The target is the flagellar protein FlbD from Brevibacillus.

Target sequence: MIKLTRFNGSTFYLNITHIETVEGTPDSVITLFNDRKYIVKDSVESIAERVQAFYHNVPPATSVPKMPGDSNE

Starting minibinder: SAIRRRYMEVVEEYIGEMAEAMRRAKEDPDALQDVLVRIWDAMRRKVPGDPNFSRNAMAILRHHYESFEKYGRPGGVLAAVREFLQ

Structure prediction before any mutation:
Amino acid sequence: MIKLTRFNGSTFYLNITHIETVEGTPDSVITLFNDRKYIVKDSVESIAERVQAFYHNVPPATSVPKMPGDSNE
Amino acid sequence: SAIRRRYMEVVEEYIGEMAEAMRRAKEDPDALQDVLVRIWDAMRRKVPGDPNFSRNAMAILRHHYESFEKYGRPGGVLAAVREFLQ
């Protein structure tokens, strides 16, 4: 989970594994796999660093997807 | 510019909803979030082909939010016009 800040300063936690894309500058729009979006004050690079750090601590997989089954969508 | 004018036209359609969401944001931050996302999606649909969409659309959203925060009311037409004239 990562802590993110809405434009109004309120905060929330988001499961990194649900994030499909992050875009924007200097703020970010986060799009989840269920197509829900969040607009946050956190920068794309800040979010990307936290996402990368999260997956860096996961043991390396020798094969493709980490999803249940073999779906890569 | 013509691209900035198109963005402004989209935001103007939602200014009333944004004003309501800003007033309720302390009690319901999801209301603000939902309106901002709807405006973002509308700008994407109505201003296609802008290679700098993410930057320009975000600047527009942030400008209107900041005007509400500073003045306690909808981003004024004058404030929005000043930003677009730059």

All structures and binding effects here are computed predictions, not experimental measurements.

## Round 1: position 25

What happens to binding if the binder has leucine in place of Ala25?

Predicted binding increases. Ala25, on the binder's first helix, makes a backbone hydrogen bond to Asn8 in a target loop. Leucine packs against that asparagine instead, and the added surface probably outweighs the lost hydrogen bonds, including one from binder Tyr65 to the same residue's backbone. This variant becomes the current lead.

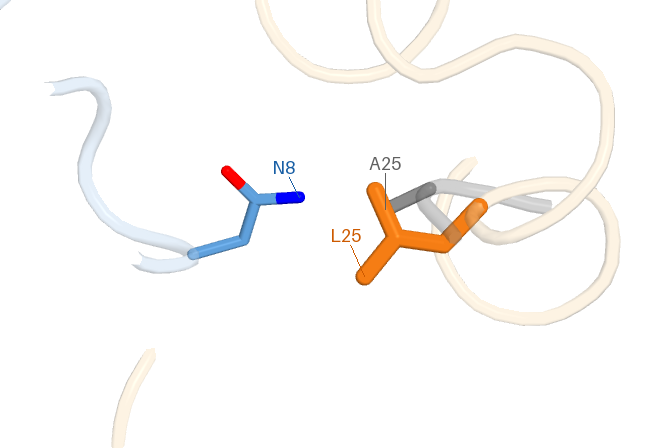
Leucine in place of Ala25 beside target Asn8, with the old side chain gray, the new one orange and the target blue. These views use one predicted model apiece and draw its polar contacts as dashes; the description keeps to bonds found in a majority of the models.

## Round 2: positions 31 and 40

Is it true, as a colleague thinks, that proline in place of Ala31 and tyrosine in place of Trp40 weaken the current lead?

No, it is predicted to bind more strongly. On the binder's second helix, Trp40 rests against target Glu23 and Val29. Tyrosine keeps the valine contact and hydrogen-bonds to the glutamate, while binder Met58 also reaches the valine. Position 31 makes no lasting contact either way, so tyrosine is the likelier contributor, though neither swap is tested alone. Both carry forward.

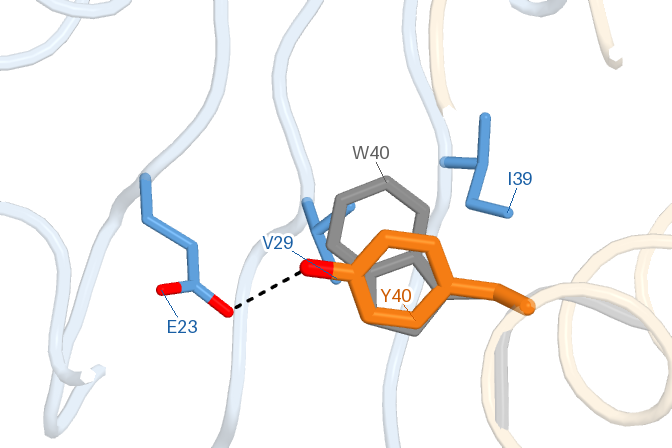
Tyrosine in place of Trp40 near target Glu23, Val29 and Ile39, with the old binder laid onto the new pose.

## Round 3: positions 33 and 54

Would a binder with asparagine in place of Gln33 and aspartate in place of Ser54 beat the current lead?

Most likely, yes, according to the prediction. Binder Gln33 hydrogen-bonds to the target backbone at Ile39. The shorter asparagine bonds to the backbone of both Lys37 and Ile39, still touching Tyr38 between them. On the binder's third helix, aspartate replaces a glancing contact with packing on target Gly24, though it sits near the like charge of target Glu23. Binder Leu36, Met58 and Leu61 also gain contacts, so a closer overall fit may offset that repulsion. Both swaps join the current lead.

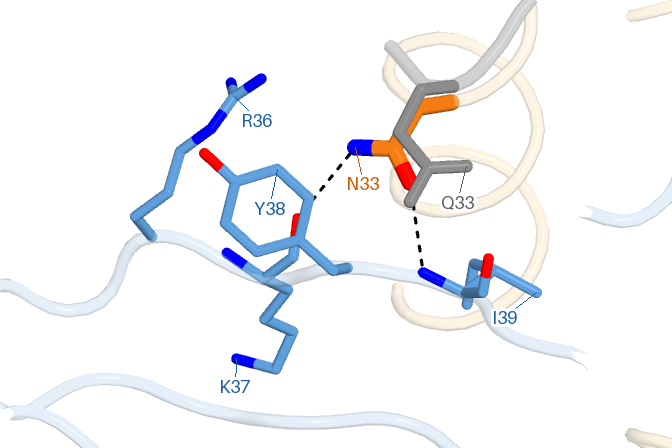
Asparagine in place of Gln33 beside target Arg36, Lys37, Tyr38 and Ile39.

## Round 4: positions 37 and 58

Is glycine in place of Val37, with valine in place of Met58, a neutral change to the binder?

No, predicted binding falls sharply. Glycine gives up most of Val37's packing against target Lys37 and Ile39. Binder Met58 spans target Gly24, Asp27, Ser28 and Val29, whereas valine reaches only Asp27. Both swaps probably leave gaps, and neither is kept.

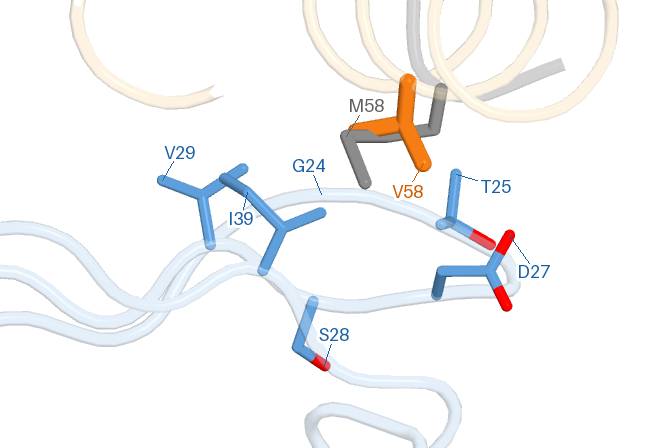
Valine in place of Met58 near target Gly24, Asp27, Ser28 and Val29.

## Round 5: positions 25 and 40

Suppose the binder takes alanine in place of Leu25 and tryptophan in place of Tyr40. How does binding respond?

Computed binding decreases. Alanine only grazes target Asn8, and tryptophan touches target Glu23 and Val29 without tyrosine's hydrogen bond. Binder Met58 also slips off target Gly24 and Val29 toward Thr25. These reversions appear to undo earlier gains, and the current lead stands.

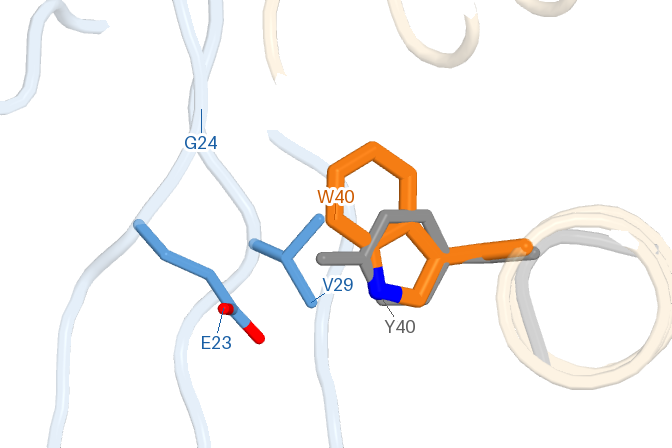
Tryptophan in place of Tyr40 near target Glu23, Gly24 and Val29.

## Round 6: positions 40 and 65

A colleague expects a poorer binder with lysine in place of Tyr40 and threonine in place of Tyr65. Is that so?

Yes, it is predicted to be far poorer. Lysine might seem suited to target Glu23, but it hydrogen-bonds to target Thr25 instead, and binder Arg44 loses its salt bridge to that glutamate. Threonine keeps Tyr65's contact with target Phe7 but not Asn8. Losing either ring could be costly, and both swaps are dropped.

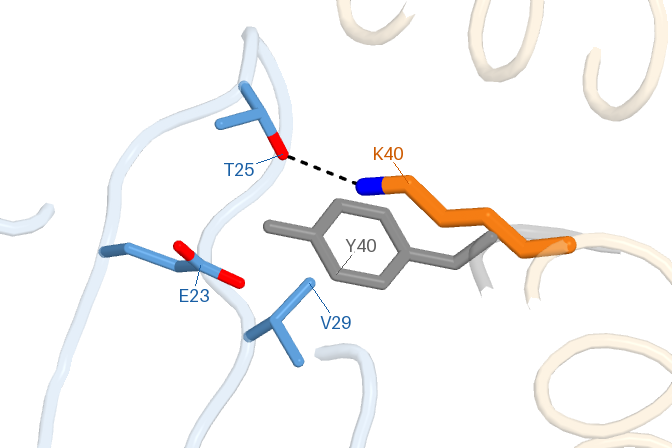
Lysine in place of Tyr40 near target Glu23, Thr25 and Val29.

## Round 7: positions 61 and 62

If built, would a binder with valine in place of Leu61 and methionine in place of Arg62 outdo the current lead?

Probably not; it is predicted to fall far short. The shorter valine loses leucine's contact with target Phe7. Methionine still touches target Phe7 and Asp27 but cannot make arginine's salt bridge to the aspartate. Other binder residues gain contact with the phenylalanine, apparently without making up the difference. Neither swap stays.

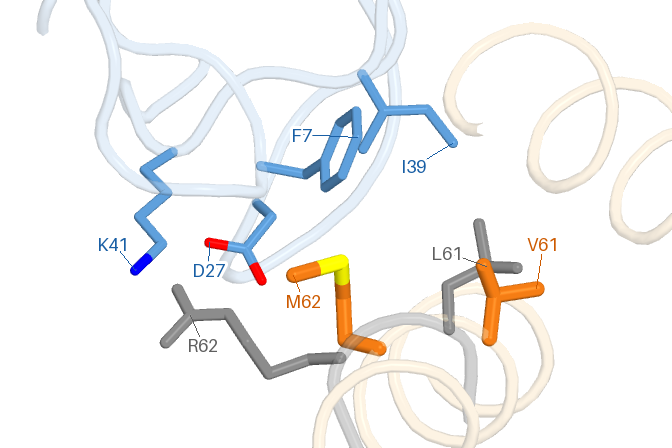
Valine in place of Leu61 and methionine in place of Arg62 near target Phe7, Asp27, Ile39 and Lys41.

## Round 8: position 58

Is glutamine in place of the binder's Met58 neutral for binding?

No, it is predicted to be highly detrimental. Methionine lies across target Gly24, Asp27, Ser28 and Val29. The variant cannot be placed reliably on the target, so its contacts are unknown. Glutamine is similar in length but polar, which suggests that this spot needs a hydrophobic side chain. Methionine stays.

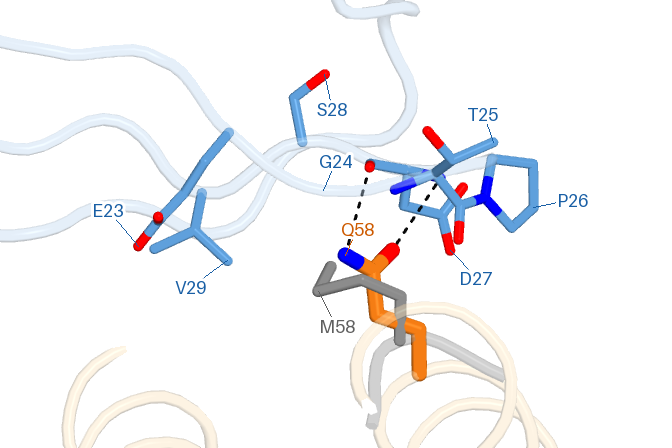
Glutamine in place of Met58, with the target stretch from Glu23 to Val29.

## Round 9: positions 25 and 44

What happens when the binder has glycine in place of Leu25 and lysine in place of Arg44?

Predicted binding drops steeply. Lysine preserves arginine's salt bridge to target Glu23, while glycine loses leucine's hold on target Asn8 and may loosen the helix. That makes glycine the stronger suspect, though the pair does not isolate it. Both are discarded.

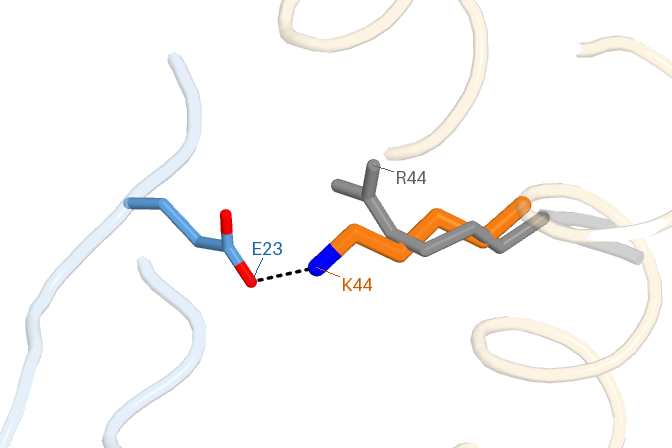
Lysine in place of Arg44 beside target Glu23.

## Round 10: position 25

Does alanine in place of Leu25 alone weaken the binder, as a colleague suspects?

Yes, predicted binding is much weaker. Alanine regains the backbone hydrogen bond to target Asn8 but loses leucine's packing, which seems to matter more. The contacts do not explain why this drop exceeds that of round 5, which includes the same swap. Leucine stays.

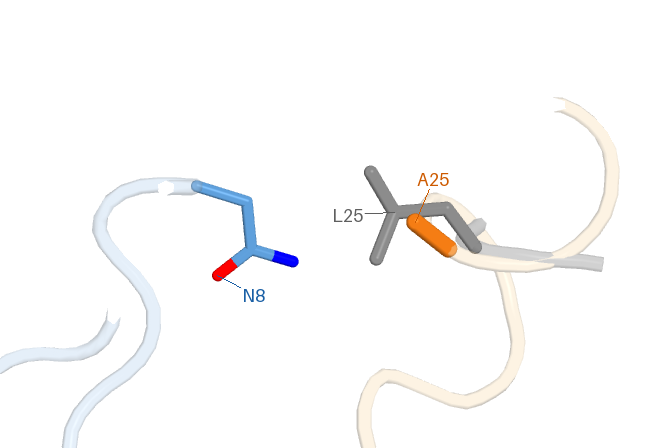
Alanine in place of Leu25 beside target Asn8.

## Round 11: positions 61 and 65

Would methionine in place of Leu61 and asparagine in place of Tyr65 improve the current lead?

Probably not; modelled binding is far weaker. Both original binder residues press against target Phe7, and both replacements merely brush it. Tyrosine's contact with target Asn8 goes too. Poorer coverage of this loop is a plausible cause, and the current lead is unchanged.

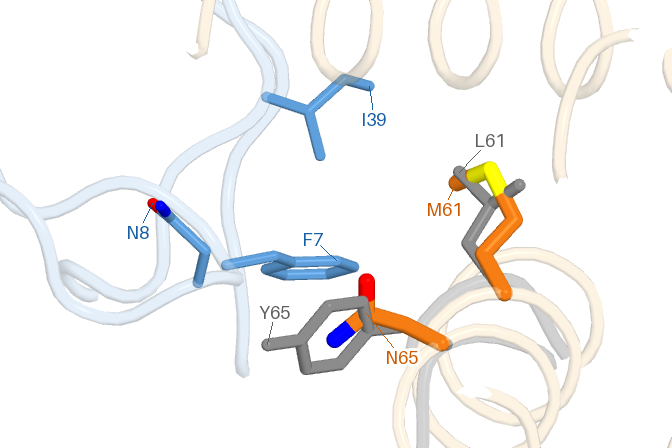
Methionine in place of Leu61 and asparagine in place of Tyr65 near target Phe7, Asn8 and Ile39.

## Round 12: positions 33 and 65

Are valine in place of Asn33 and serine in place of Tyr65 neutral for the binder?

No, the predicted loss is large. No dependable bound structure emerges, so only the old contacts offer clues. Valine's side chain cannot hydrogen-bond to the target backbone at Lys37 and Ile39, and serine is probably too small to cover target Phe7 and Asn8. Neither is kept.

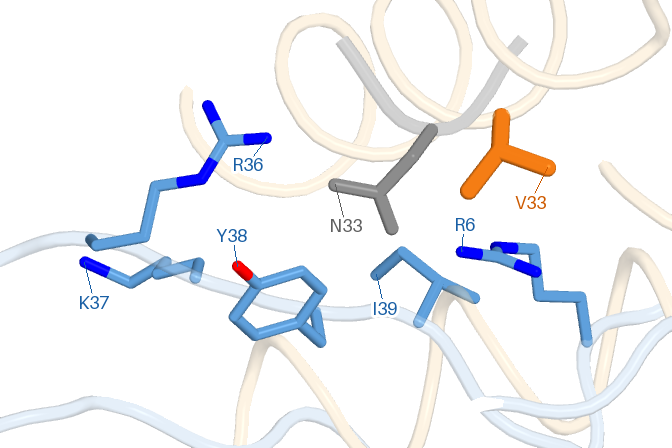
Valine in place of Asn33 near target Lys37, Tyr38 and Ile39, with the variant laid onto the earlier design's pose.

## Round 13: positions 62 and 65

Give the binder tyrosine in place of Arg62 and leucine in place of Tyr65. What becomes of binding?

It is predicted to decrease greatly. The variant's position on the target is uncertain. The swaps remove the charge that pairs with target Asp27 and the ring that rests on target Phe7 and Asn8, and either loss could be responsible. The current lead stands.

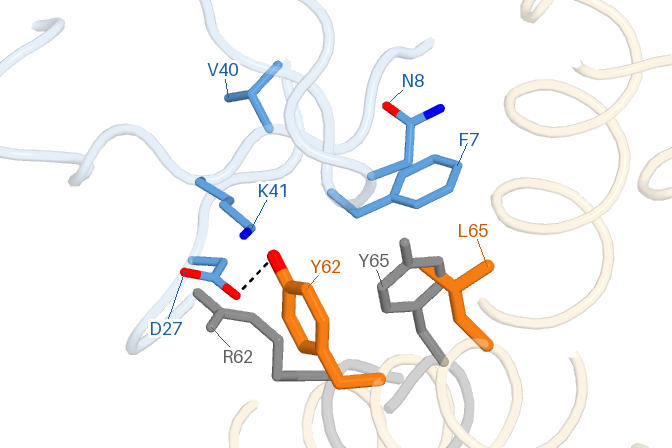
Tyrosine in place of Arg62 and leucine in place of Tyr65, with target Phe7, Asn8, Asp27 and Lys41.

## Round 14: positions 40 and 55

A colleague thinks valine in place of Tyr40 and threonine in place of Arg55 make a weaker binder. Do they?

Yes, a much weaker one by prediction. Valine touches target Pro26, giving up tyrosine's hydrogen bond to target Glu23 and its packing on Val29. Threonine loses arginine's contact with target Thr25. Neighboring contacts shift too, suggesting that the shorter side chains seat this loop differently. Both swaps are dropped.

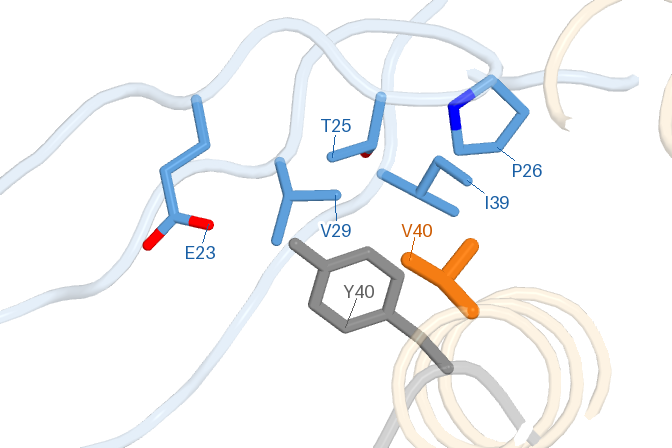
Valine in place of Tyr40 near target Glu23, Thr25, Pro26 and Val29.

## Round 15: positions 29 and 36

Would a binder with aspartate in place of Pro29 and phenylalanine in place of Leu36 surpass the current lead?

Probably not; it is expected to trail far behind. Aspartate keeps proline's contact with target Arg6, adding a salt bridge there and hydrogen bonds to target Asn8 and Ser10. Phenylalanine, like leucine, touches target Phe7 and Ile39. Although binder Arg62 leaves target Lys41, the contacts do not explain so large a loss. Neither swap carries forward.

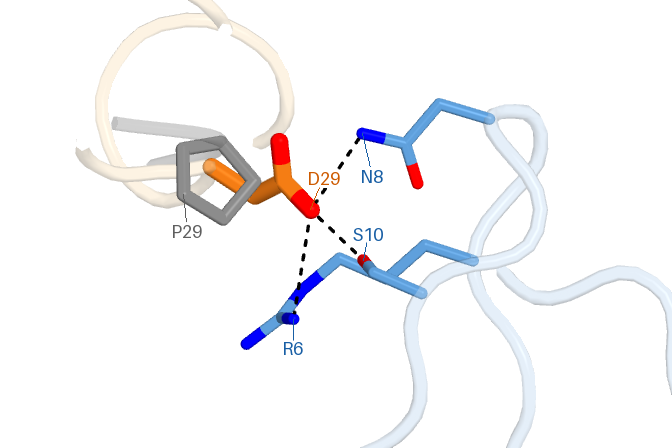
Aspartate in place of Pro29 near target Arg6, Asn8 and Ser10.

## Round 16: positions 54 and 62

Is serine in place of Asp54, with lysine in place of Arg62, a neutral change to the binder?

No, it lowers predicted binding. Lysine keeps the salt bridge to target Asp27 but loses contact with target Lys41. Serine removes the like charge near target Glu23 but only skims Gly24, and binder Met58 and Leu61 each lose some packing. Fit may matter more here than relieving repulsion. The current lead remains.

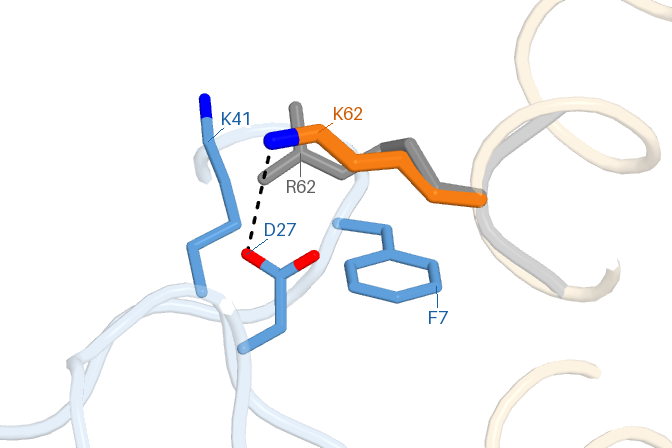
Lysine in place of Arg62 near target Phe7, Asp27 and Lys41.

## Round 17: positions 25 and 33

What follows if the binder takes valine in place of Leu25 and glutamine in place of Asn33?

Modelled binding decreases. Valine still packs against target Asn8. Glutamine keeps the hydrogen bond to the target backbone at Ile39 but loses the one at Lys37, while binder Leu36 and Leu61 lose contacts. The longer amide may fit less snugly, though valine could share the blame. Neither is kept.

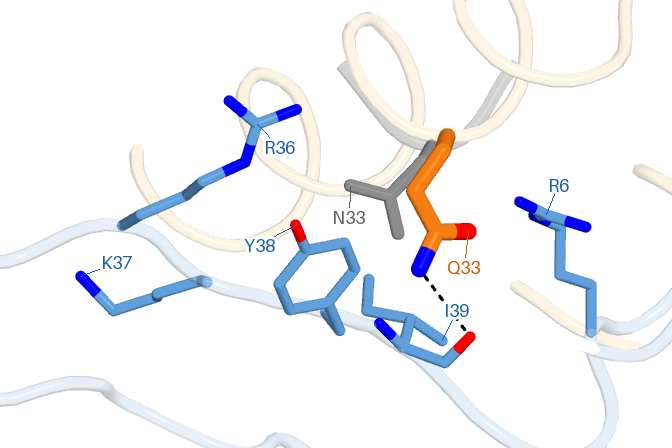
Glutamine in place of Asn33 near target Lys37, Tyr38 and Ile39.

## Round 18: position 34

Is it true, as a colleague suggests, that glutamate in place of Asp34 weakens the binder?

No, predicted binding is comparable. Aspartate forms a salt bridge with target Arg36, whereas glutamate makes no consistent contact, so that bridge probably contributes little. The current lead keeps aspartate.

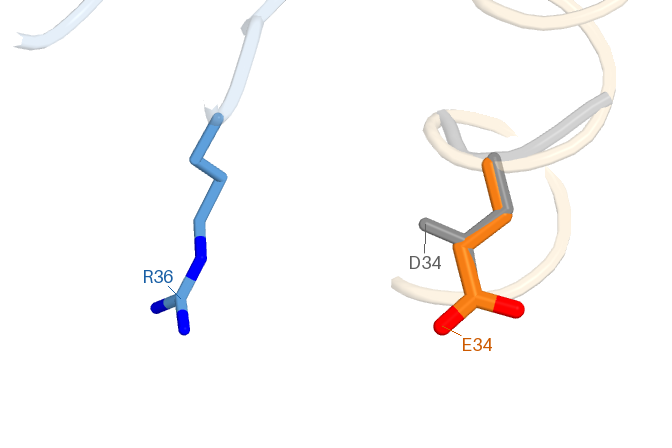
Glutamate in place of Asp34, with target Arg36.

## Round 19: position 33

Would a binder with arginine in place of Asn33 beat the current lead?

Probably not; its computed binding is far weaker. No trustworthy bound arrangement is found. A long, charged side chain probably cannot fit where asparagine bonds to the target backbone at Lys37 and Ile39. Asparagine stays.

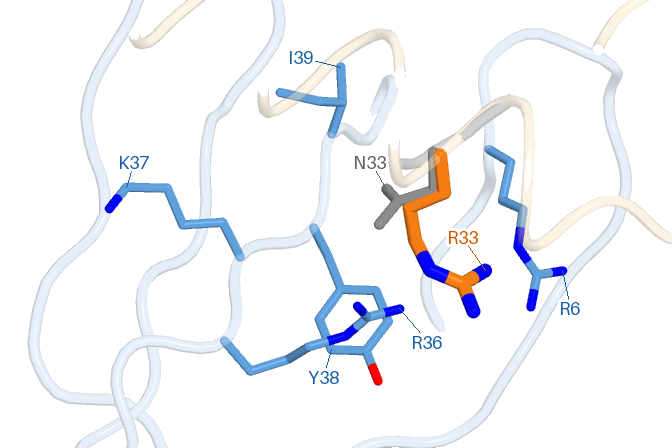
Arginine in place of Asn33 near target Arg6, Arg36, Lys37 and Ile39, with the variant laid onto the earlier design's pose.

## What the predictions favor

The best design comes from round 3 and carries Leu25, Pro31, Asn33, Tyr40 and Asp54. It is predicted to bind far better than the start, with a confidently modelled interface.

Final sequence: SAIRRRYMEVVEEYIGEMAEAMRRLKEDPDPLNDVLVRIYDAMRRKVPGDPNFDRNAMAILRHHYESFEKYGRPGGVLAAVREFLQ

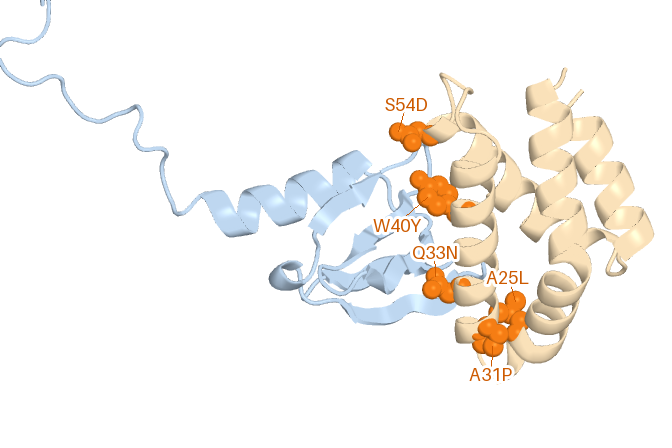
The final complex, with the target pale blue, the binder pale orange and side chains that differ from the start as orange spheres.

At the target's Phe7 and Asn8 loop, the predictions favor substantial packing from binder Leu25, Leu36, Leu61 and Tyr65. Along the target strand from Lys37 to Ile39, they favor a short amide at binder position 33 to bond with the backbone, with binder Val37 packing alongside. Between target Glu23 and Val29, they favor a hydrogen-bonding ring at binder position 40, a long hydrophobic side chain at 58 and arginine at 62.

Single swaps support binder Leu25, Asn33 and Met58 most directly, while the other preferences rest on pairs. Position 34 tolerates glutamate. The predictions argue against shrinking the packing residues, making position 58 polar, lengthening position 33, or assuming that extra salt bridges and hydrogen bonds will improve a design.